A nanobody against a bacterial nucleotidyltransferase

The target is a bacterial nucleotidyltransferase, possibly a single domain of it, and the binder is a nanobody. All structures and outcomes here are computed rather than measured, with the effect of each substitution inferred from a prediction of the interface.

Target sequence: MTEDIRWKQRFHNYTNALQTLTEAVELGQQRPLTKLEKQGLIQGFEFTHELGWNVLKDYLESKGFTGIIGSRDTTRLAFKNALVADGDVWMDMIKDRNQTSHTYNLDVAERIAQDILQRFYPAFVALSATMVALRNAPDPQA

Starting nanobody, numbered sequentially along the chain: QVQLQESGGGLVQAGGSLRLSCAASGNGVDISTIGWYRQAPGKEREFVAAIIGKGFTLYADSVKGRFTISRDNAKNTVYLQMNSLKPEDTAVYYCASLNSDYWGQGTQVTVSS

The starting design lies across a largely helical surface. From its CDR2 loop, Ile52, Phe56 and Leu58 meet a nonpolar patch formed by target Tyr121, Pro122, Val125 and Ala126, while Lys54 rests against target Glu26 and hydrogen-bonds to it through the backbone. Framework residues Tyr37, Phe47 and Trp103, with Leu98 of CDR3, cover target Ala129, Val132 and Ala133. Further hydrogen bonds join binder Tyr37 to the backbone of target Ala129, binder Trp103 to target Asn136, and the backbone of binder Ser100 to target Arg135. Each mutant is made from the best design so far, called the parent.

1. Carrying Ser97Thr, the binder is predicted to be greatly impaired in binding relative to its parent. Ser97, in CDR3, only grazes target Arg135, yet with threonine the nanobody cannot be placed reliably. So faint a contact does not explain the loss, though the added branch may crowd the base of the loop.

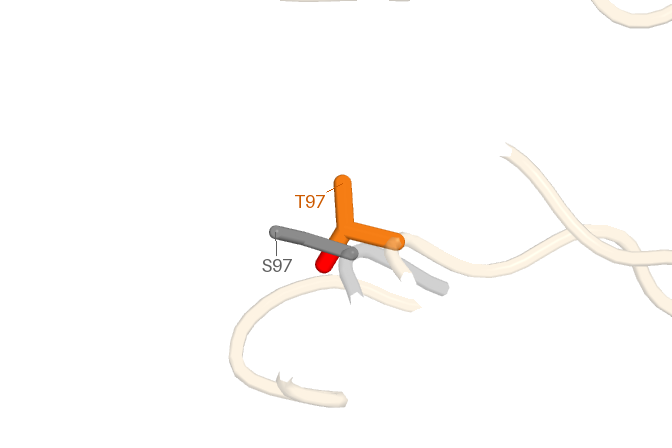
Ser97Thr, with the old side chain gray and the new one orange; target residues, blue in these close-ups, are too distant to appear here. These views use one predicted model apiece and draw its polar contacts as dashes; the discussion ignores those that don't recur across predictions.

2. Once Ile52Thr and Asn99Ala are made, the predicted interaction is severely undermined. In the parent, Ile52 lies against target Val125, and Asn99 brushes target Thr15 and Gln19. The mutant has no dependable binding mode. The shorter threonine may cover the valine poorly, but its effect cannot be separated from that of the alanine.

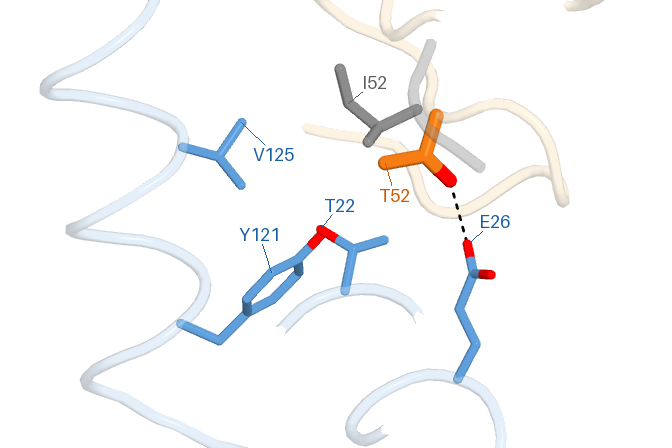
Ile52Thr beside target Thr22, Glu26, Tyr121 and Val125.

3. One would expect the mutant with Gly55Pro and Ser97Phe to bind far more weakly than the parent. Gly55 in CDR2 has no lasting target contact and Ser97 very little, yet the mutant's position is uncertain. Proline could distort CDR2, or phenylalanine could crowd a site where even threonine is poorly tolerated.

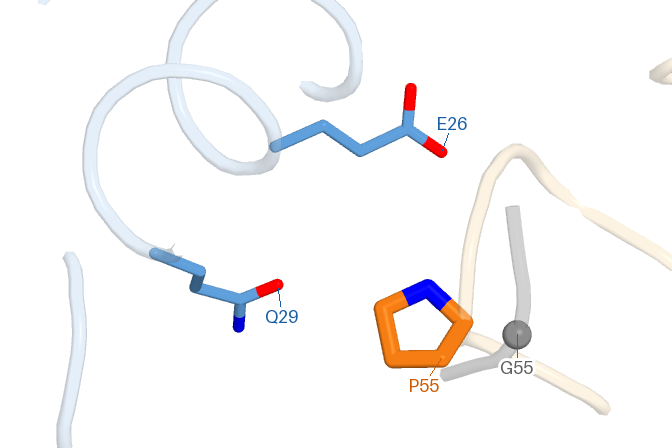
Gly55Pro near target Glu26 and Gln29.

4. For Gly53Val, Leu98Ile and Asp101Tyr, the computed verdict on binding is strongly unfavorable. Parental Leu98 sits against target Val132, while Gly53 skims target Thr22 and Glu26, and Asp101 skims target Arg135 and Asn136. No credible complex emerges. Two substitutions add bulk near the target and the third reshapes a nonpolar contact, so any of them could be responsible.

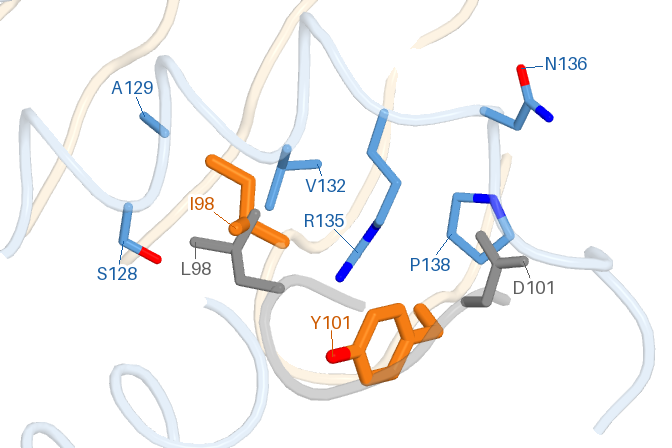
Leu98Ile and Asp101Tyr with target Ser128, Ala129, Val132, Arg135, Asn136 and Pro138.

5. In silico, the affinity of the mutant with Ile52Gln, Ser100Gly and Asp101Pro improves over the parent's. Gln52 keeps the contact with target Val125 and adds a hydrogen bond to target Thr22. Glutamine seems suited to this border between nonpolar and polar surface, offering methylene groups to one and an amide to the other. Gly100 retains the backbone bond to target Arg135, and Pro101 lightly touches Arg135 and Pro138. The credit cannot be divided, and all three pass into the new parent.

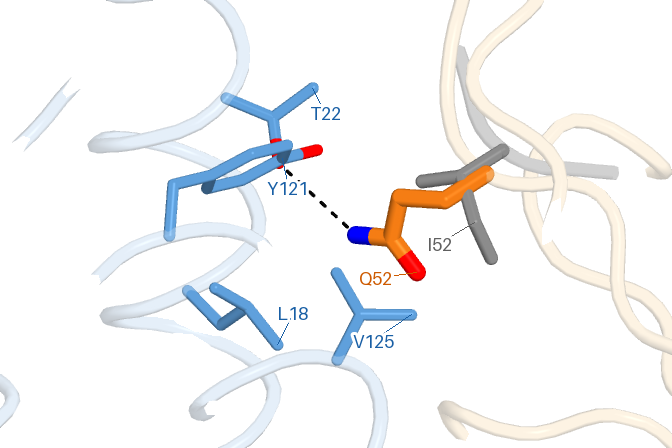
Ile52Gln among target Leu18, Thr22, Tyr121 and Val125.

6. With Asp30Asn and Gly100Ser, the binder is predicted to be essentially unchanged in binding. Residue 30, in CDR1, grazes target Gln19 as either acid or amide. Residue 100 bonds to target Arg135 through its backbone, which serine and glycine supply equally. This suggests that Gly100 contributed little to the preceding gain. The parent is retained.

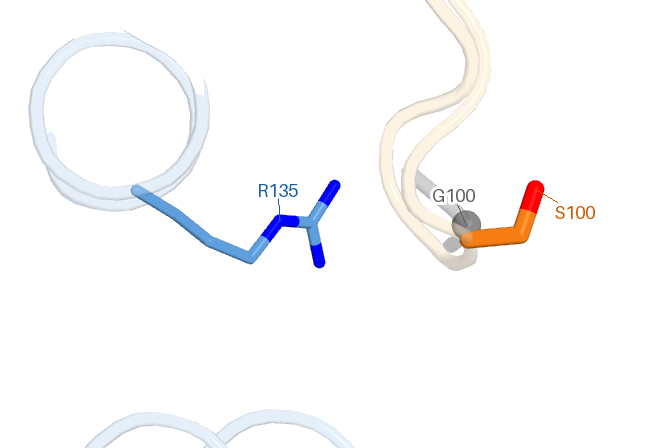
Gly100Ser next to target Arg135.

7. Once Gln52Lys and Leu58Glu are introduced, the modelled interaction is badly weakened. In the parent, Gln52 bridges target Thr22 and Val125, and Leu58 covers target Val125 and Ala126. The mutant finds no reliable placement. Both substitutions bring charge to a nonpolar patch, where shedding water is likely to be costly.

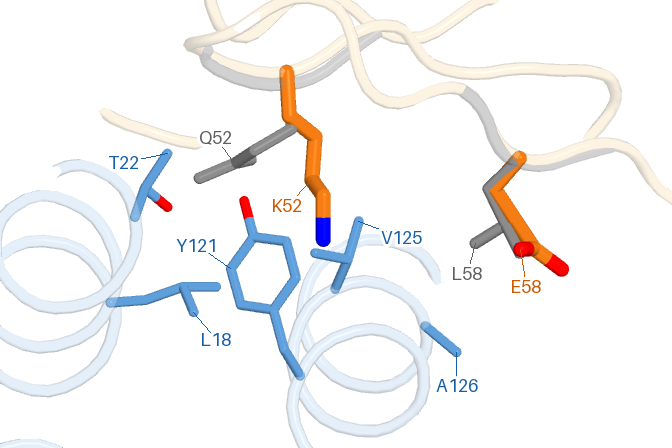
Gln52Lys and Leu58Glu, laid onto the parent's pose, with target Leu18, Thr22, Tyr121, Val125 and Ala126.

8. The mutant with Gln52Phe and Lys54Leu is expected to bind much less tightly than the parent. Its orientation on the target is unresolved. Phenylalanine cannot reproduce the hydrogen bond from Gln52 to target Thr22, and leucine removes the positive charge that Lys54 holds near target Glu26. Either may matter, since this edge of the site is polar.

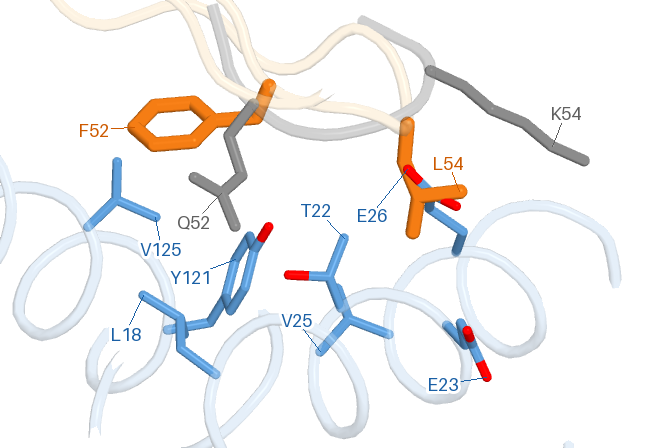
Gln52Phe and Lys54Leu, laid onto the parent's pose, with target Leu18, Thr22, Glu23, Val25, Glu26, Tyr121 and Val125.

9. Looking at Asn99Tyr, the predicted verdict is decidedly unfavorable. Where asparagine only brushes target Thr15 and Gln19, tyrosine presses against both and against Leu18, and binder Gln52 gains a hydrogen bond to target Tyr121. However, binder Leu98 leaves target Val132 for Ala129. The ring appears to win its contacts by displacing its neighbor from a more valuable one.

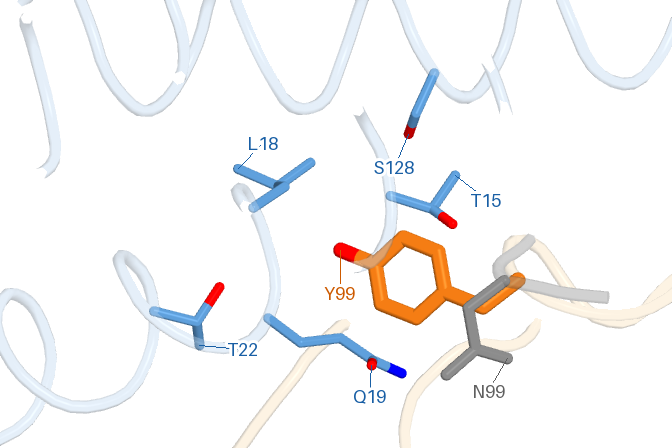
Asn99Tyr with target Thr15, Leu18, Gln19, Thr22 and Ser128.

10. In silico, affinity declines steeply with Lys54Asn and Gly100Asn. Asn54 contacts target Thr22 and Glu26 and hydrogen-bonds to Tyr121, but the backbone bond to Glu26 is gone. Asn100 keeps its backbone bond to target Arg135. The nanobody shifts, with binder Ser97 and Pro101 engaging Arg135, Gln52 losing target Thr22, and Leu98 moving from target Val132 to Thr15. The new contacts evidently fail to repay those lost, though which substitution drives the shift is unclear.

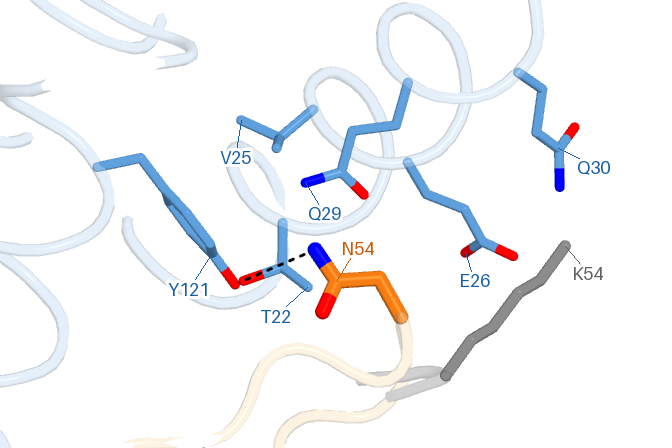
Lys54Asn with target Thr22, Val25, Glu26, Gln29, Gln30 and Tyr121.

11. Carrying Gly55Thr and Leu58Asp, the binder is predicted to be far poorer in binding than its parent. Thr55 grazes target Glu26, as glycine does, and also Gln29. Asp58 gives up the leucine's hold on target Val125 and scarcely reaches Ala126. Placing a short, charged side chain over this nonpolar surface is the likelier cause, although it is not tested alone.

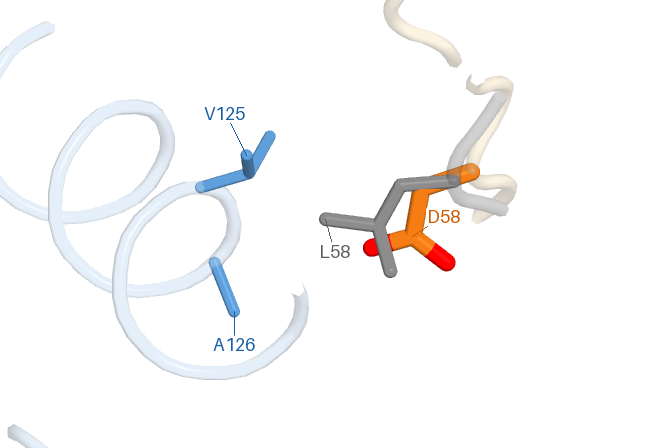
Leu58Asp opposite target Val125 and Ala126.

12. Once Gln52Leu and Gly55Tyr are made, the computed interaction is greatly undermined. Leu52 contacts target Leu18 and Val125 but cannot hydrogen-bond to Thr22. Tyr55 spreads over target Glu26, Gln29 and Gln30, where glycine only skims Glu26. Meanwhile binder Phe56 leaves target Pro122 and Val125 for Val25, so the pair seems to trade central packing for contact at the polar rim.

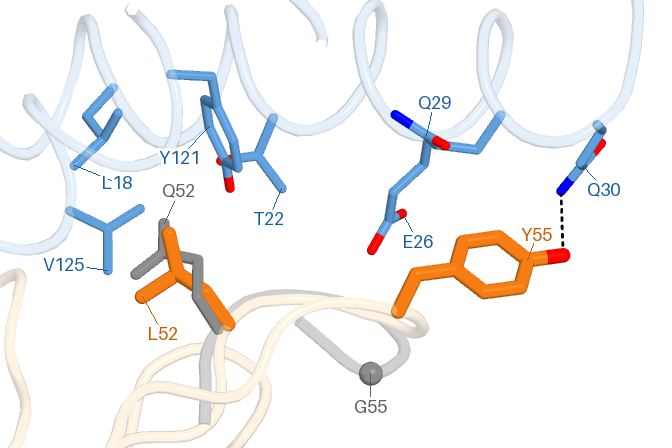
Gln52Leu and Gly55Tyr with target Leu18, Thr22, Glu26, Gln29, Gln30, Tyr121 and Val125.

13. One would expect the mutant with Ile34Met and Gly55Ser to bind more tightly than the parent. Residue 34, in CDR1, has no persistent target contact in either form, and Ser55 touches target Glu26 as lightly as glycine does. The one gain is nearby, where binder Gln52 now also lies against target Leu18. The effect may be indirect, through a settling of the loops, and cannot be assigned to either substitution. Both are carried forward.

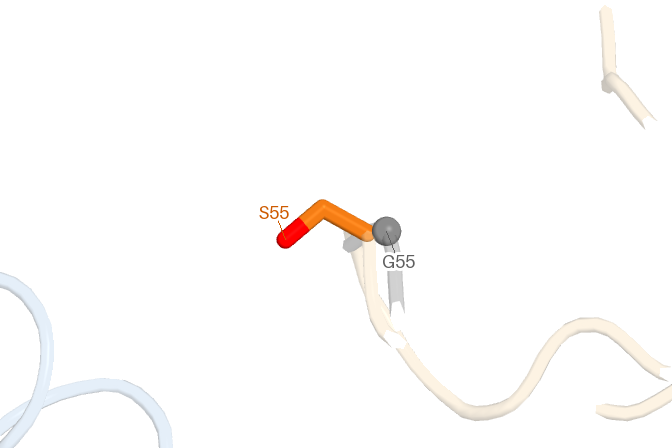
Gly55Ser, with no target residue near enough to be drawn.

14. For Ser32Gln, Leu98Arg and Asn99Asp, the modelled verdict is heavily unfavorable. Gln32 loses the hydrogen bond that serine makes to target Gln19. Arg98 abandons target Val132, bonding instead to target Thr15 and, through its backbone, to Arg135. Asp99, like the asparagine, makes only glancing contacts. The polar gains do not appear to offset the losses, and departure from Val132 again accompanies a poor prediction.

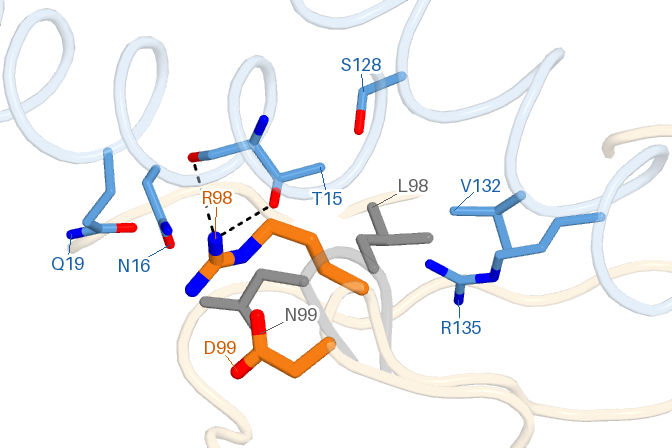
Leu98Arg and Asn99Asp with target Thr15, Asn16, Gln19, Ser128, Val132 and Arg135.

15. In silico, the Thr33Ala mutant's affinity rises above the parent's. Thr33, in CDR1, hydrogen-bonds to target Gln19, whereas alanine has no steady contact. At the same time, binder Tyr37 gains close packing with target Ala129. The smaller residue may let the framework seat more snugly, a gain apparently worth more than the lost bond. This mutant becomes the parent.

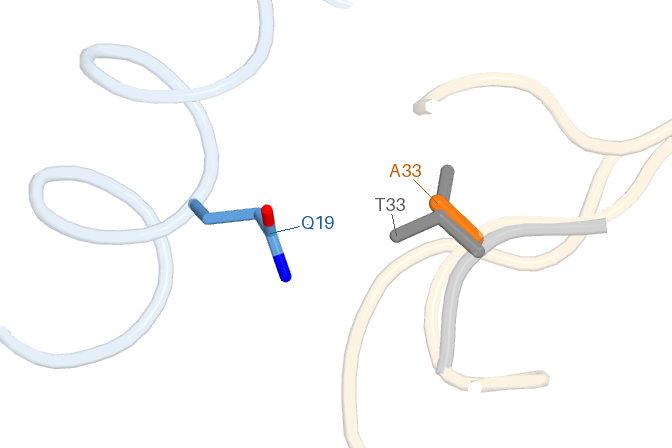
Thr33Ala near target Gln19.

16. With Gly53Phe, Gly100Ile and Pro101Lys, the binder is predicted to be severely impaired. In the parent, Gly53 lies just within reach of target Thr22 and Glu26, while Gly100 bonds to target Arg135 and Pro101 brushes it. The mutant cannot be positioned with any certainty. The ring may lack room, or the lysine may be repelled by the arginine, but no single cause is established.

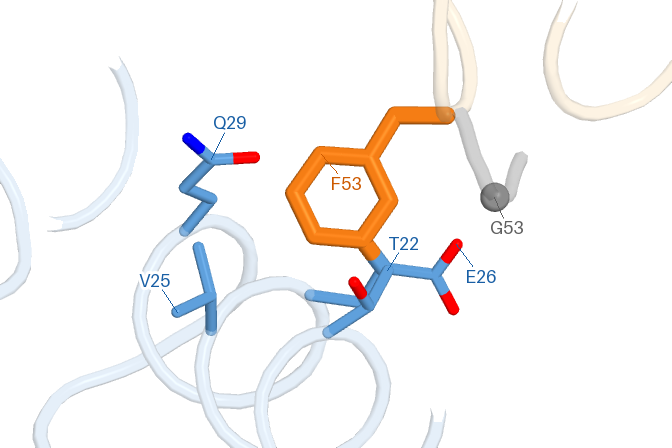
Gly53Phe facing target Thr22, Val25, Glu26 and Gln29.

17. Once Ala33Thr, Leu58Ala and Pro101Asp are made, the predicted interaction is much weakened. Asp101 forms a salt bridge with target Arg135, which proline only grazes. But Ala58 no longer reaches target Val125 or Ala126, the restored Thr33 makes no lasting contact, and binder Tyr37 loses its packing with target Ala129. A salt bridge at the edge seems insufficient to replace this nonpolar contact.

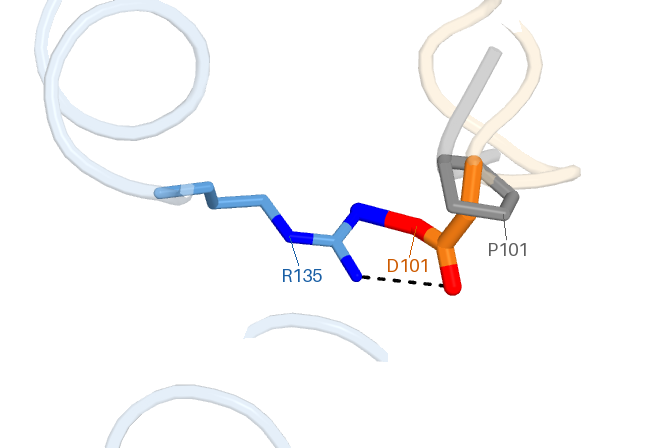
Pro101Asp beside target Arg135.

The best design is mutant 15, which carries Thr33Ala, Ile34Met, Ile52Gln, Gly55Ser, Ser100Gly and Asp101Pro. Its interface is modelled with confidence, and it is predicted to bind far better than the starting design.

Final sequence: QVQLQESGGGLVQAGGSLRLSCAASGNGVDISAMGWYRQAPGKEREFVAAIQGKSFTLYADSVKGRFTISRDNAKNTVYLQMNSLKPEDTAVYYCASLNGPYWGQGTQVTVSS

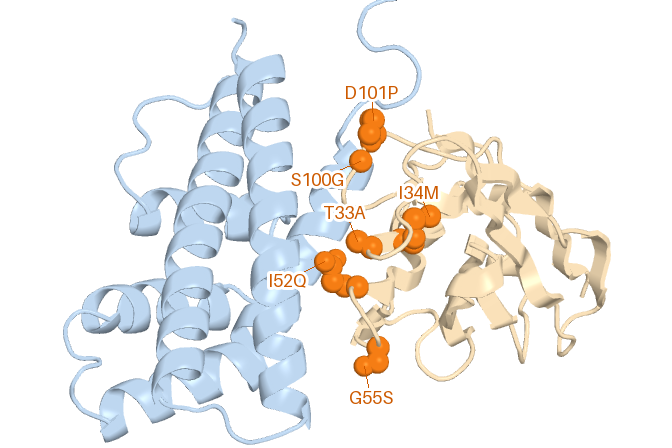
The final complex, with the target pale blue, the binder pale orange and the side chains that differ from the start as orange spheres.

The predictions favor a binder that keeps the target's nonpolar strip from Tyr121 to Ala133 covered. Binder Phe56 and Leu58 supply large hydrophobic side chains around target Val125, Tyr37 and Phe47 meet target Ala129, and Leu98 and Trp103 meet target Val132. Beside this strip, glutamine is favored at binder position 52, where it reaches target Leu18 and Val125 while bonding to Thr22. Polar contacts line the margins, with binder Lys54 at target Glu26, Asp30 and Ser32 at target Gln19, and the backbone of a glycine or serine at position 100 at target Arg135.

Small residues are favored at binder positions 33, 53, 55 and 97, though only 33 and 97 are tested singly. The predictions argue against charged or shortened side chains at 58, a tyrosine at 99, and changes that draw Phe56 or Leu98 from their partners. On this target, extra contacts at the rim are not predicted to make up for lost nonpolar packing at the center.